# Designing a Minibinder Against the Fe2+/Zn2+ Uptake Regulation Protein

The target is the Fe2+/Zn2+ uptake regulation protein, a bacterial protein that may be shown here as a single domain.

Target sequence: MKEYSTVSRAKIIEYLMDNCDKTVSVSDISAYLKAGGHQVNASTIYRFMDKLVSENKVIKYVSETMKTAVYQYVDTGHQCSEHLHLKCVECGGITHLDCHFMDEIKEHIYSEHGFLLQCKNSIIYGVCKECSKL

Starting binder sequence: GITPNLNKEEFSEFIKELKSKSEDEQDKMLDKLSDVFLKSFGLTQEDLIEKGLYAYFKLTEDGSLEMELYKDDYTYEEIAEKTAESVNEVLESQ

Modelled complex:
């Protein structure tokens, strides 16, 4: 059987997949591993996350307020890898734009503006409905 | 944040030793470097998590040793000097 690093890496991927609808921090990952009986240094987690980002398996977001990094798993399923991401500038919540109308928007942008929209790694910033309440 | 370029001749022995190891052994060696480096500032790996700070070392594909440090009050020269001291300590412990 392989060493703890292999087991810990598999646990990290599992956690990311189970939480692919939101961002997670290294603190979140560390707490998950610790609850499962795995003590992994923050620096090891950061290096593995950087590897996953370089492999396009994870998206890294830098928090301008905290100057910290948070990460989100790129679901190899059609929805996550094919959809634009909406990020609320007030609460930081991330939503996948998962509607058939996006195909029409992509086609319009290409045909009328000559721009092939890259939904993977693209983010639209705005304010979510909850944060926009009067 | 500071991301110093650590691909200097003085780090070449450490980088060579690091490249000779498996991924798991590289992680252990880089974590040891991080521990020694952090202790020179009175910090631990747990402090990084609890305080939202990060400092970690990685070996890039082009053979550079890189560090990411989310603390703005150090100069490149201070980081390079502390890194060199920490590298020597790790190498002597091998």
């Amino acid at each position: 059987m392989k060493e703890y690093s292999t087991v810990s890496r598999a646990k990290i991927i599992e956690y990311l997949m189970d939480n692919c609808d939101k961002t997670v921090s290294v603190s979140d990952i560390s707490a998950y591993l610790k609850a499962g009986g795995h003590q992994v240094n923050a620096s090891t987690i950061y290096r593995f996350m950087d590897k996953l980002v370089s492999e396009n398996k994870v998206i890294k977001y830098v928090s301008e307020t905290m100057k910290t990094a948070v990460y989100q798993y790129v679901d190899t399923g059609h929805q996550c890898s094919e959809h634009l991401h909406l990020k609320c500038v007030e609460c930081g919540g991330i939503t996948h734009l998962d509607c058939h109308f996006m195909d029409e928007i992509k086609e319009h942008i290409y045909s009328e503006h000559g721009f092939l929209l890259q939904c993977k790694n693209s983010i639209i910033y705005g304010v979510c409905k909850e944060c926009s309440k009067l | 944040g500071i991301t110093p370029n650590l691909n200097k001749e003085e780090f070449s022995e450490f980088i060579k030793e690091l490249k000779s190891k498996s991924e798991d052994e590289q992680d252990k060696m880089l974590d040891k470097l991080s521990d020694v480096f952090l202790k020179s500032f009175g910090l631990t790996q747990e402090d990084l998590i609890e305080k939202g700070l990060y400092a970690y070392f990685k070996l890039t594909e082009d053979g550079s040793l890189e560090m990411e440090l989310y603390k703005d009050d150090y100069t490149y020269e201070e980081i390079a000097e502390k890194t060199a001291e920490s590298v020597n300590e790790v190498l002597e412990s091998q």

Every structure here is a computer model, and every effect on binding is a computed prediction, not a laboratory measurement.

## D35E and Y70M

What happens when the starting binder takes D35E in helix 2 and Y70M in a loop near its end? The predicted effect is negative, so the starting binder remains the best design so far. Before the change, D35 only grazes target N41 and Y70 only grazes target K67. The model can't place the altered complex reliably, so the new contacts are unknown. With such slight contacts at the outset, the interface offers no clear reason for the loss.

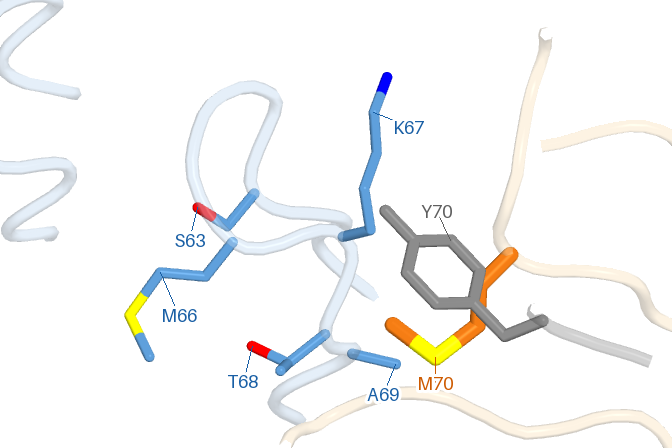
Close-up of Y70M, with the old side chain in gray, the new one in orange, and target residues S63, M66, K67, T68 and A69 in blue. The close-ups each come from a single predicted structure, whose polar contacts are dashed; only those that persist from model to model count as bonds in the text.

## Q45M, I49L and Y70A

Now consider two neighbors on helix 3, mutated as Q45M and I49L, together with Y70A in the loop. How does this candidate fare? It is predicted to impair binding strongly and is set aside. In the best design so far, Q45 lies against target N41 and hydrogen-bonds to S43 and to the backbone of A42 and S43, while I49 nestles against S27, S30 and A42. No trustworthy pose exists for the variant. One likely factor is that methionine lacks the polar amide glutamine uses here, but the three mutations can't be separated.

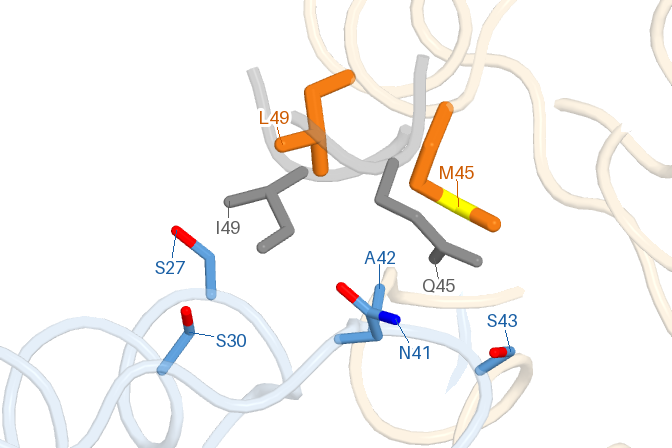
Close-up of Q45M and I49L, with the variant laid onto the earlier design's pose and target residues S27, S30, N41, A42 and S43 shown.

## L43I and D72E

Both of these mutations are conservative: L43I swaps one aliphatic side chain for another, and D72E keeps the negative charge. Both sit in loops. Does the interface notice? The predicted effect is negative, and neither mutation is kept. Yet neither original residue has a steady contact with the target, and the variant's pose is uncertain. The contacts leave this result unexplained.

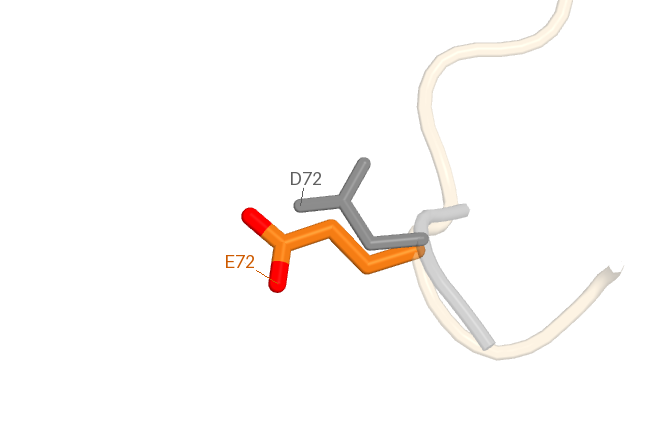
Close-up of D72E, with the variant laid onto the earlier design's pose and no target residue near enough to be drawn.

## E23Q, D31E and Q45Y

What if helix 2 takes E23Q and D31E while helix 3 takes Q45Y? This candidate is predicted to impair binding by a wide margin, so the starting binder still leads. There, E23 forms a salt bridge with target R9. D31 pairs with target R47, hydrogen-bonds to N41, S43 and T44, and rests on N41. Q45 makes the hydrogen bonds to A42 and S43 described earlier. The model gives no dependable view of what replaces them. E23Q removes a negative charge facing an arginine, which probably hurts, though its share of the loss is unknown.

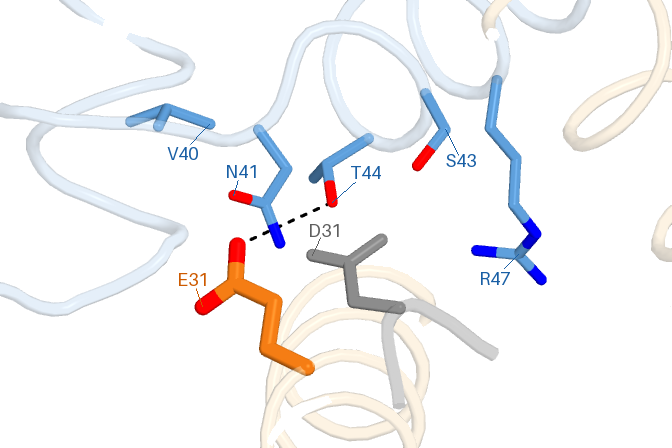
Close-up of D31E, with target residues V40, N41, S43, T44 and R47 shown.

## D24L, Q45M and I49Q

Here D24L puts a greasy side chain on helix 2, while Q45M and I49Q nearly reverse the polarity of two helix 3 positions. Is that a fair trade? The predicted effect is strongly negative, and the candidate is dropped. D24 has a mixed role in the best design so far: it has a salt bridge with target R9 and a hydrogen bond to S5, but it also sits near E3, another negative charge. I49 fills a spot beside S27, S30 and A42. The new arrangement can't be modelled with confidence. Leucine can't pair with R9, a plausible part of the cost among three simultaneous changes.

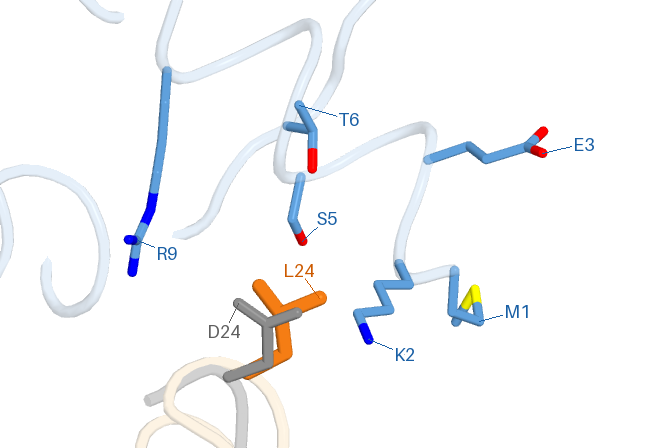
Close-up of D24L, with target residues M1, K2, E3, S5, T6 and R9 shown.

## D27T and L53I

Suppose D27T removes a charge from the middle of helix 2 while L53I reshapes a loop side chain. Which way does the prediction go? It is negative, and the best design so far is unchanged. D27 bridges two target arginines, R9 and R47, and its backbone also hydrogen-bonds to R47. L53 merely brushes Y46. Although the variant's pose is unreliable, threonine carries no charge to offer those arginines, which may well account for some of the loss.

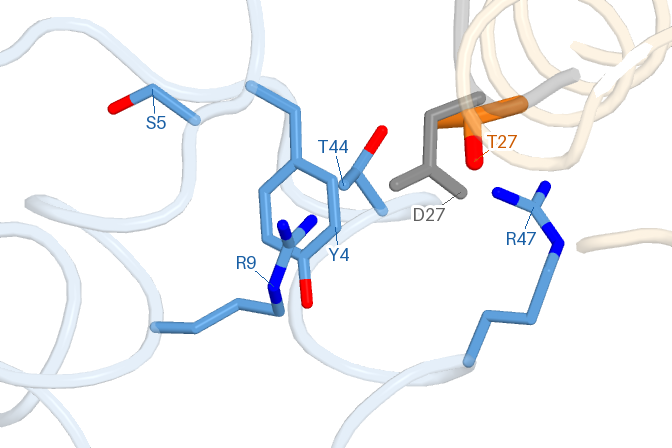
Close-up of D27T, with target residues Y4, S5, R9, T44 and R47 shown.

## D31L, Q45Y and Y56L

Three contact positions change at once in this candidate: D31L on helix 2, Q45Y on helix 3 and Y56L on strand 1. What does the model make of it? It is predicted to impair binding severely, so nothing is carried forward. Before the change, D31 and Q45 supply the polar contacts around target N41 to S43, with D31 also pairing with R47. Y56 covers S43, Y46, R47 and D50 and hydrogen-bonds to D50. No confident placement emerges afterward. Leucine can't replace the charge of D31 or the hydroxyl of Y56, so lost polar contacts are a reasonable suspicion.

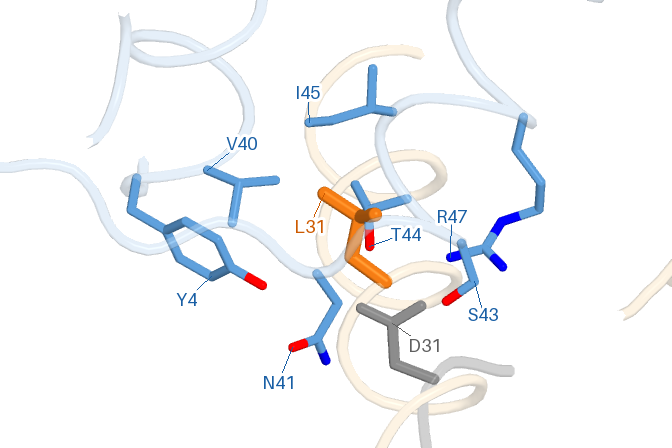
Close-up of D31L, with the variant laid onto the earlier design's pose and target residues Y4, V40, N41, S43, T44, I45 and R47 shown.

## L30Y and K58E

How does the binder respond to L30Y on helix 2 together with K58E on strand 1, a full charge reversal? The predicted effect is negative, and both mutations are discarded. This time the variant's contacts can be read. Y30 still rests on target R47, just as L30 did. K58, however, had packed on R47 and formed a salt bridge with D50, and E58 keeps no steady contact. The likely reason is charge: glutamate and target D50 are both negative. The salt bridge from D31 to R47 also disappears.

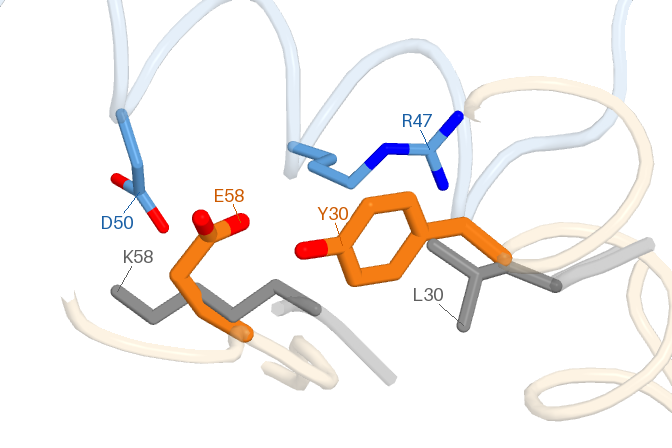
Close-up of K58E and L30Y, with target residues R47 and D50 shown.

## D31A, Q45L and Y70R

What if D31A trims helix 2, Q45L makes helix 3 greasier and Y70R adds a positive charge to the loop? This candidate is predicted to bind far less well, and the starting binder stays in front. D31 and Q45 hold the same polar contacts as before, and Y70 only skims target K67. The variant's own contacts are not resolved. Alanine is too small and nonpolar to replace aspartate's salt bridge with R47, a probable contributor that this trio can't isolate.

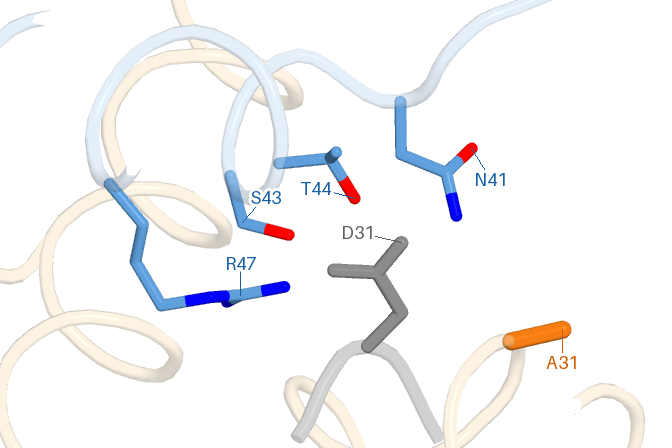
Close-up of D31A, with the variant laid onto the earlier design's pose and target residues N41, S43, T44 and R47 shown.

## S40K and L69N

Next come two mutations away from the contact surface: S40K on helix 2 and L69N on strand 2. Can residues that don't touch the target matter? This candidate is predicted to improve binding, and S40K and L69N are both carried forward in the new best design. Neither position has a steady target contact before or after. The contacts therefore don't explain the gain, nor do they show which mutation deserves it.

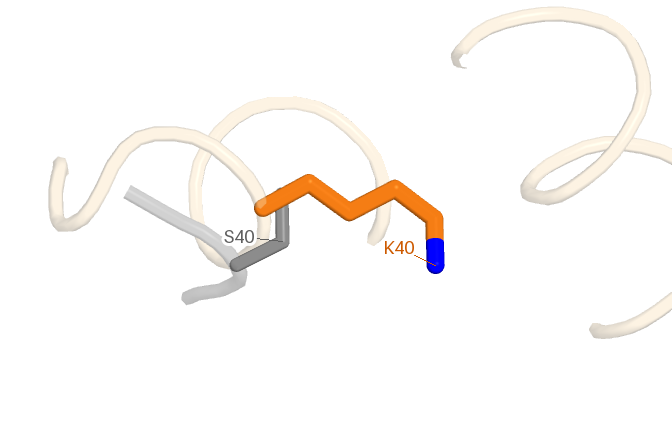
Close-up of S40K, with no target residue near enough to be drawn.

## V36D, I49L and L53K

Starting from that new best design, what do V36D on helix 2, I49L on helix 3 and L53K in a loop do together? They are predicted to impair binding, and none is kept. Taken alone, the contacts at position 49 look promising: I49 touches target S27 and A42, and L49 touches V26 and S30 as well. Elsewhere, L53 loses its light touch on Y46, and Y54 no longer packs there. Lysine's charge may suit a spot beside an aromatic ring less well than leucine does, but V36D could also be to blame.

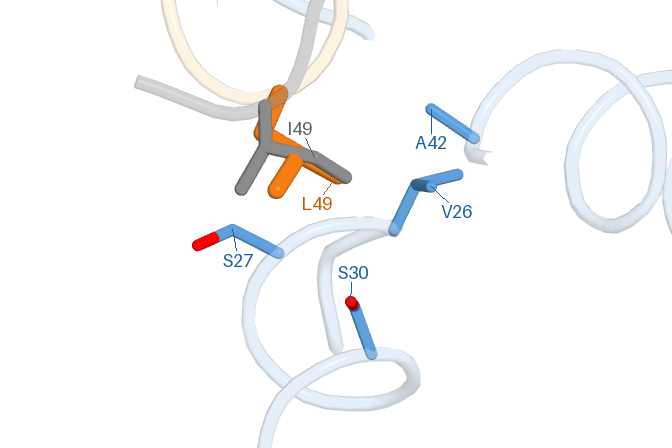
Close-up of I49L, with target residues V26, S27, S30 and A42 shown.

## I49M, L53A and E61A

What if position 49 becomes methionine instead, with L53A and E61A in the loops? The predicted effect is again negative, leaving the S40K and L69N design in the lead. M49 reaches target V26, S27, S30 and A42, more than I49 did. A53 is too short to keep even the faint contact with Y46, a small loss that may matter. E61 touches nothing on the target in either version, so the cause remains open.

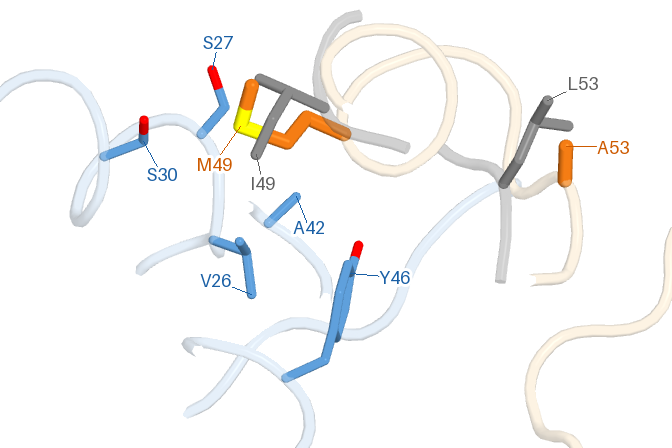
Close-up of I49M and L53A, with target residues V26, S27, S30, A42 and Y46 shown.

## Q45M and I49L

This pair appeared earlier alongside Y70A. How does it do without that third mutation, on the improved background? It is predicted to impair binding strongly, and the best design so far stands. Q45 still hydrogen-bonds to S43 and the backbone of A42 and S43, and I49 still packs on S27 and A42. The variant again has no reliable pose. Y70A is evidently not needed for a large loss, and losing glutamine's polar group remains a plausible cause.

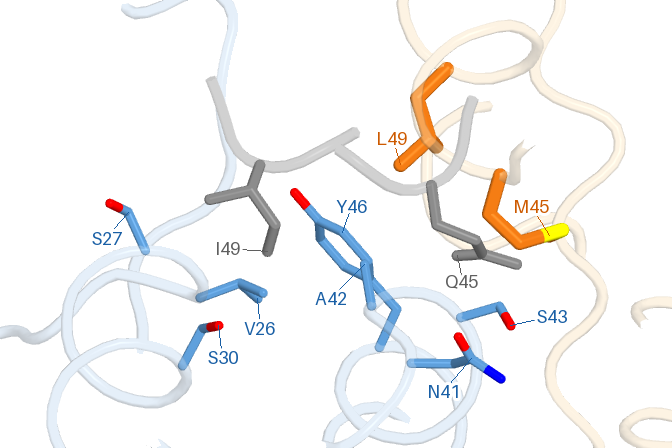
Close-up of I49L and Q45M, with the variant laid onto the earlier design's pose and target residues V26, S27, S30, N41, A42, S43 and Y46 shown.

## E17K, I49L and K71L

I49L returns once more, now with Q45 left intact and joined by E17K on helix 1 and K71L in a loop. What changes? The predicted effect is positive, and all three mutations join S40K and L69N in the new best design. L49 packs on target V26, S27 and A42, adding V26 to what I49 reached. E17 has no steady contact in either form, and K71 gives up only a graze against K67. Meanwhile, Q45 trades its modelled hydrogen bonds for packing on A42. With gains and losses mixed, the contacts don't settle why the trio does better, though they show that leucine can be accommodated at position 49.

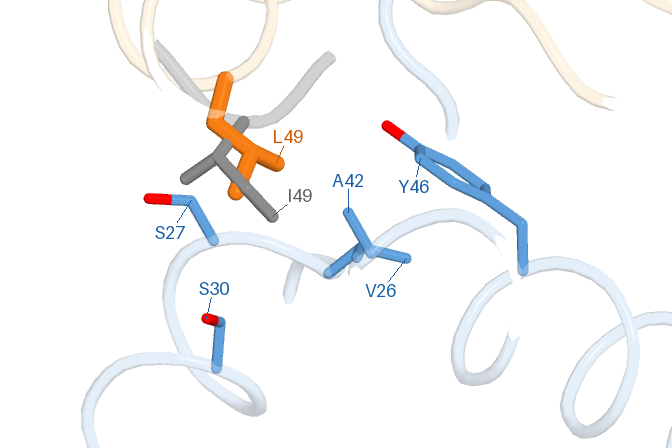
Close-up of I49L, with target residues V26, S27, S30, A42 and Y46 shown.

## L30F, Y54F and K58Q

With that design as the base, what follows from L30F on helix 2, Y54F in a loop and K58Q on strand 1? Binding is predicted to be much poorer, and the mutations are not adopted. F30 still packs on target R47, and F54 still packs on Y46. Q58 also stays against R47 but loses the salt bridge with D50. Since glutamine is uncharged, that lost pairing is the clearest candidate for the cause, though not a proven one.

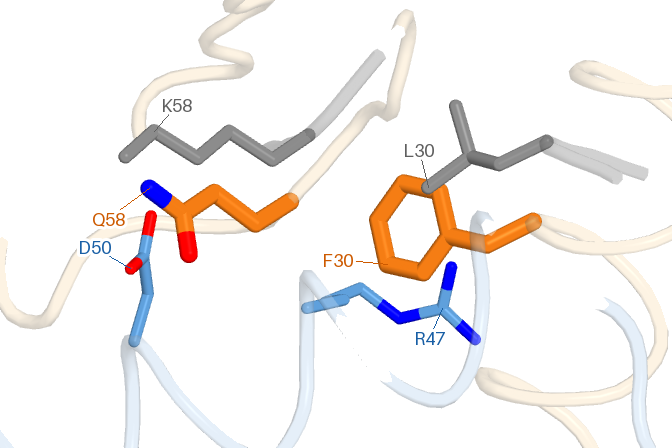
Close-up of K58Q and L30F, with target residues R47 and D50 shown.

## D27N, Y56L and K58Y

Can uncharged or differently shaped side chains do the same work if D27N, Y56L and K58Y arrive together? The predicted effect is strongly negative, and the best design so far is retained. N27 packs on target R47 but loses the salt bridges with R9 and R47. L56 keeps some packing but not the hydrogen bond to D50, and Y58 replaces a salt bridge to D50 with a hydrogen bond. The whole pose also shifts, and D31 loses several contacts. Fewer charge pairs probably weaken the fit, but no single mutation can be held responsible.

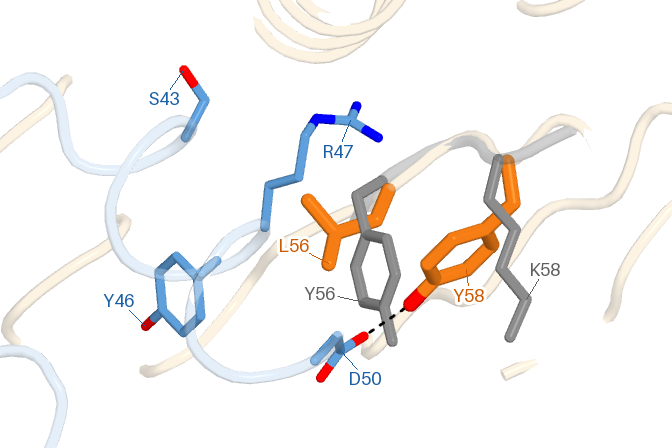
Close-up of Y56L and K58Y, with the old binder laid onto the new pose and target residues S43, Y46, R47 and D50 shown.

## Q45D, Y56I and F57R

What if Q45D adds a charge on helix 3 while Y56I and F57R remake strand 1? This candidate is predicted to impair binding greatly, and none of it is carried forward. In the best design so far, Q45 packs on target A42, Y56 spans S43, Y46, R47 and D50, and F57 hydrogen-bonds to R47 through its backbone. The variant's contacts can't be modelled reliably. Isoleucine has neither the ring nor the hydroxyl of tyrosine, a likely handicap beside D50, though the other two changes may also contribute.

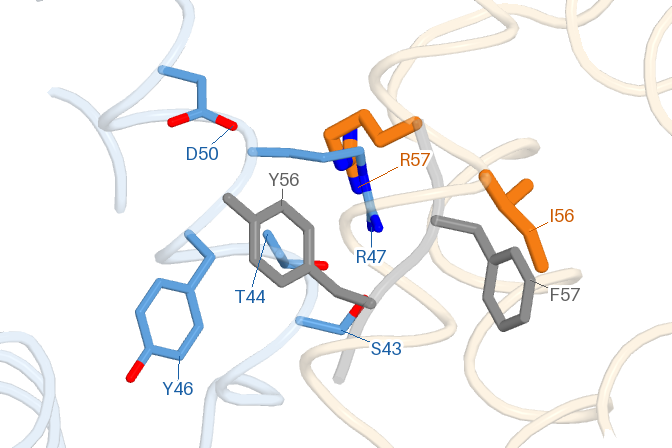
Close-up of Y56I and F57R, with the variant laid onto the earlier design's pose and target residues S43, T44, Y46, R47 and D50 shown.

## The final design

The overall best is the design carrying E17K, S40K, I49L, L69N and K71L. It is predicted to bind far better than the starting binder.

Final binder sequence: GITPNLNKEEFSEFIKKLKSKSEDEQDKMLDKLSDVFLKKFGLTQEDLLEKGLYAYFKLTEDGSLEMENYLDDYTYEEIAEKTAESVNEVLESQ

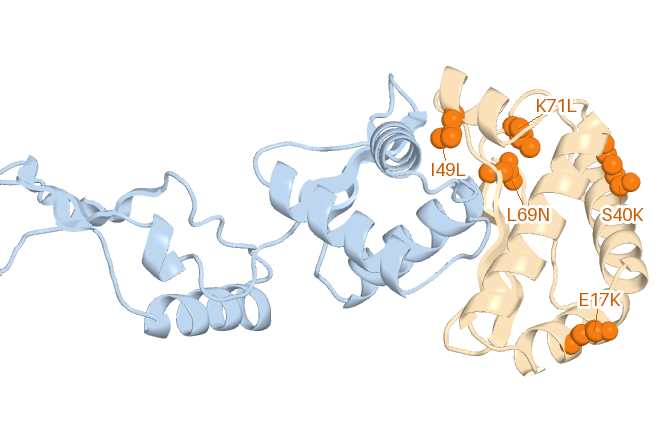
The whole final complex, with the target in pale blue, the binder in pale orange, and the side chains that differ from the start as orange spheres.

## What this target wants from a binder

The predictions favor a negatively charged helix 2 facing the target's arginines. E23, D24 and D27 pair with R9, while D27 and D31 pair with R47. Every candidate that neutralizes one of these acids is predicted to do worse, though always with other mutations present. Even D31E, which preserves charge, appears in a losing trio, so aspartate is the safer choice at 31.

Strand 1 calls for the opposite charge. K58 pairs with target D50, and glutamate, glutamine and tyrosine there all belong to losing candidates. Y56 offers an aromatic ring plus a hydrogen bond to D50; leucine and isoleucine are poor bets. F57 contributes through its backbone, so its side chain's role is less certain.

On helix 3, the predictions favor keeping Q45. Every replacement tried comes with a large predicted loss, although its hydrogen bonds are absent from the final model, so those bonds may not be the whole reason. Position 49 wants an aliphatic side chain against V26, S27 and A42. Leucine works in the final design, while methionine and glutamine appear only in losing groups.

L30 packs on R47 and Y54 on Y46. Aromatic substitutes at 30, and phenylalanine at 54, preserve that packing but come only in losing combinations, so the original residues are the cautious choice.

Finally, positions with little or no target contact still deserve attention. S40K, L69N, E17K and K71L all sit in improved designs, while L43I with D72E is predicted to do harm. The contacts explain neither result. What the predictions most clearly advise against is removing or reversing the charges that face R9, R47 and D50, or replacing Q45.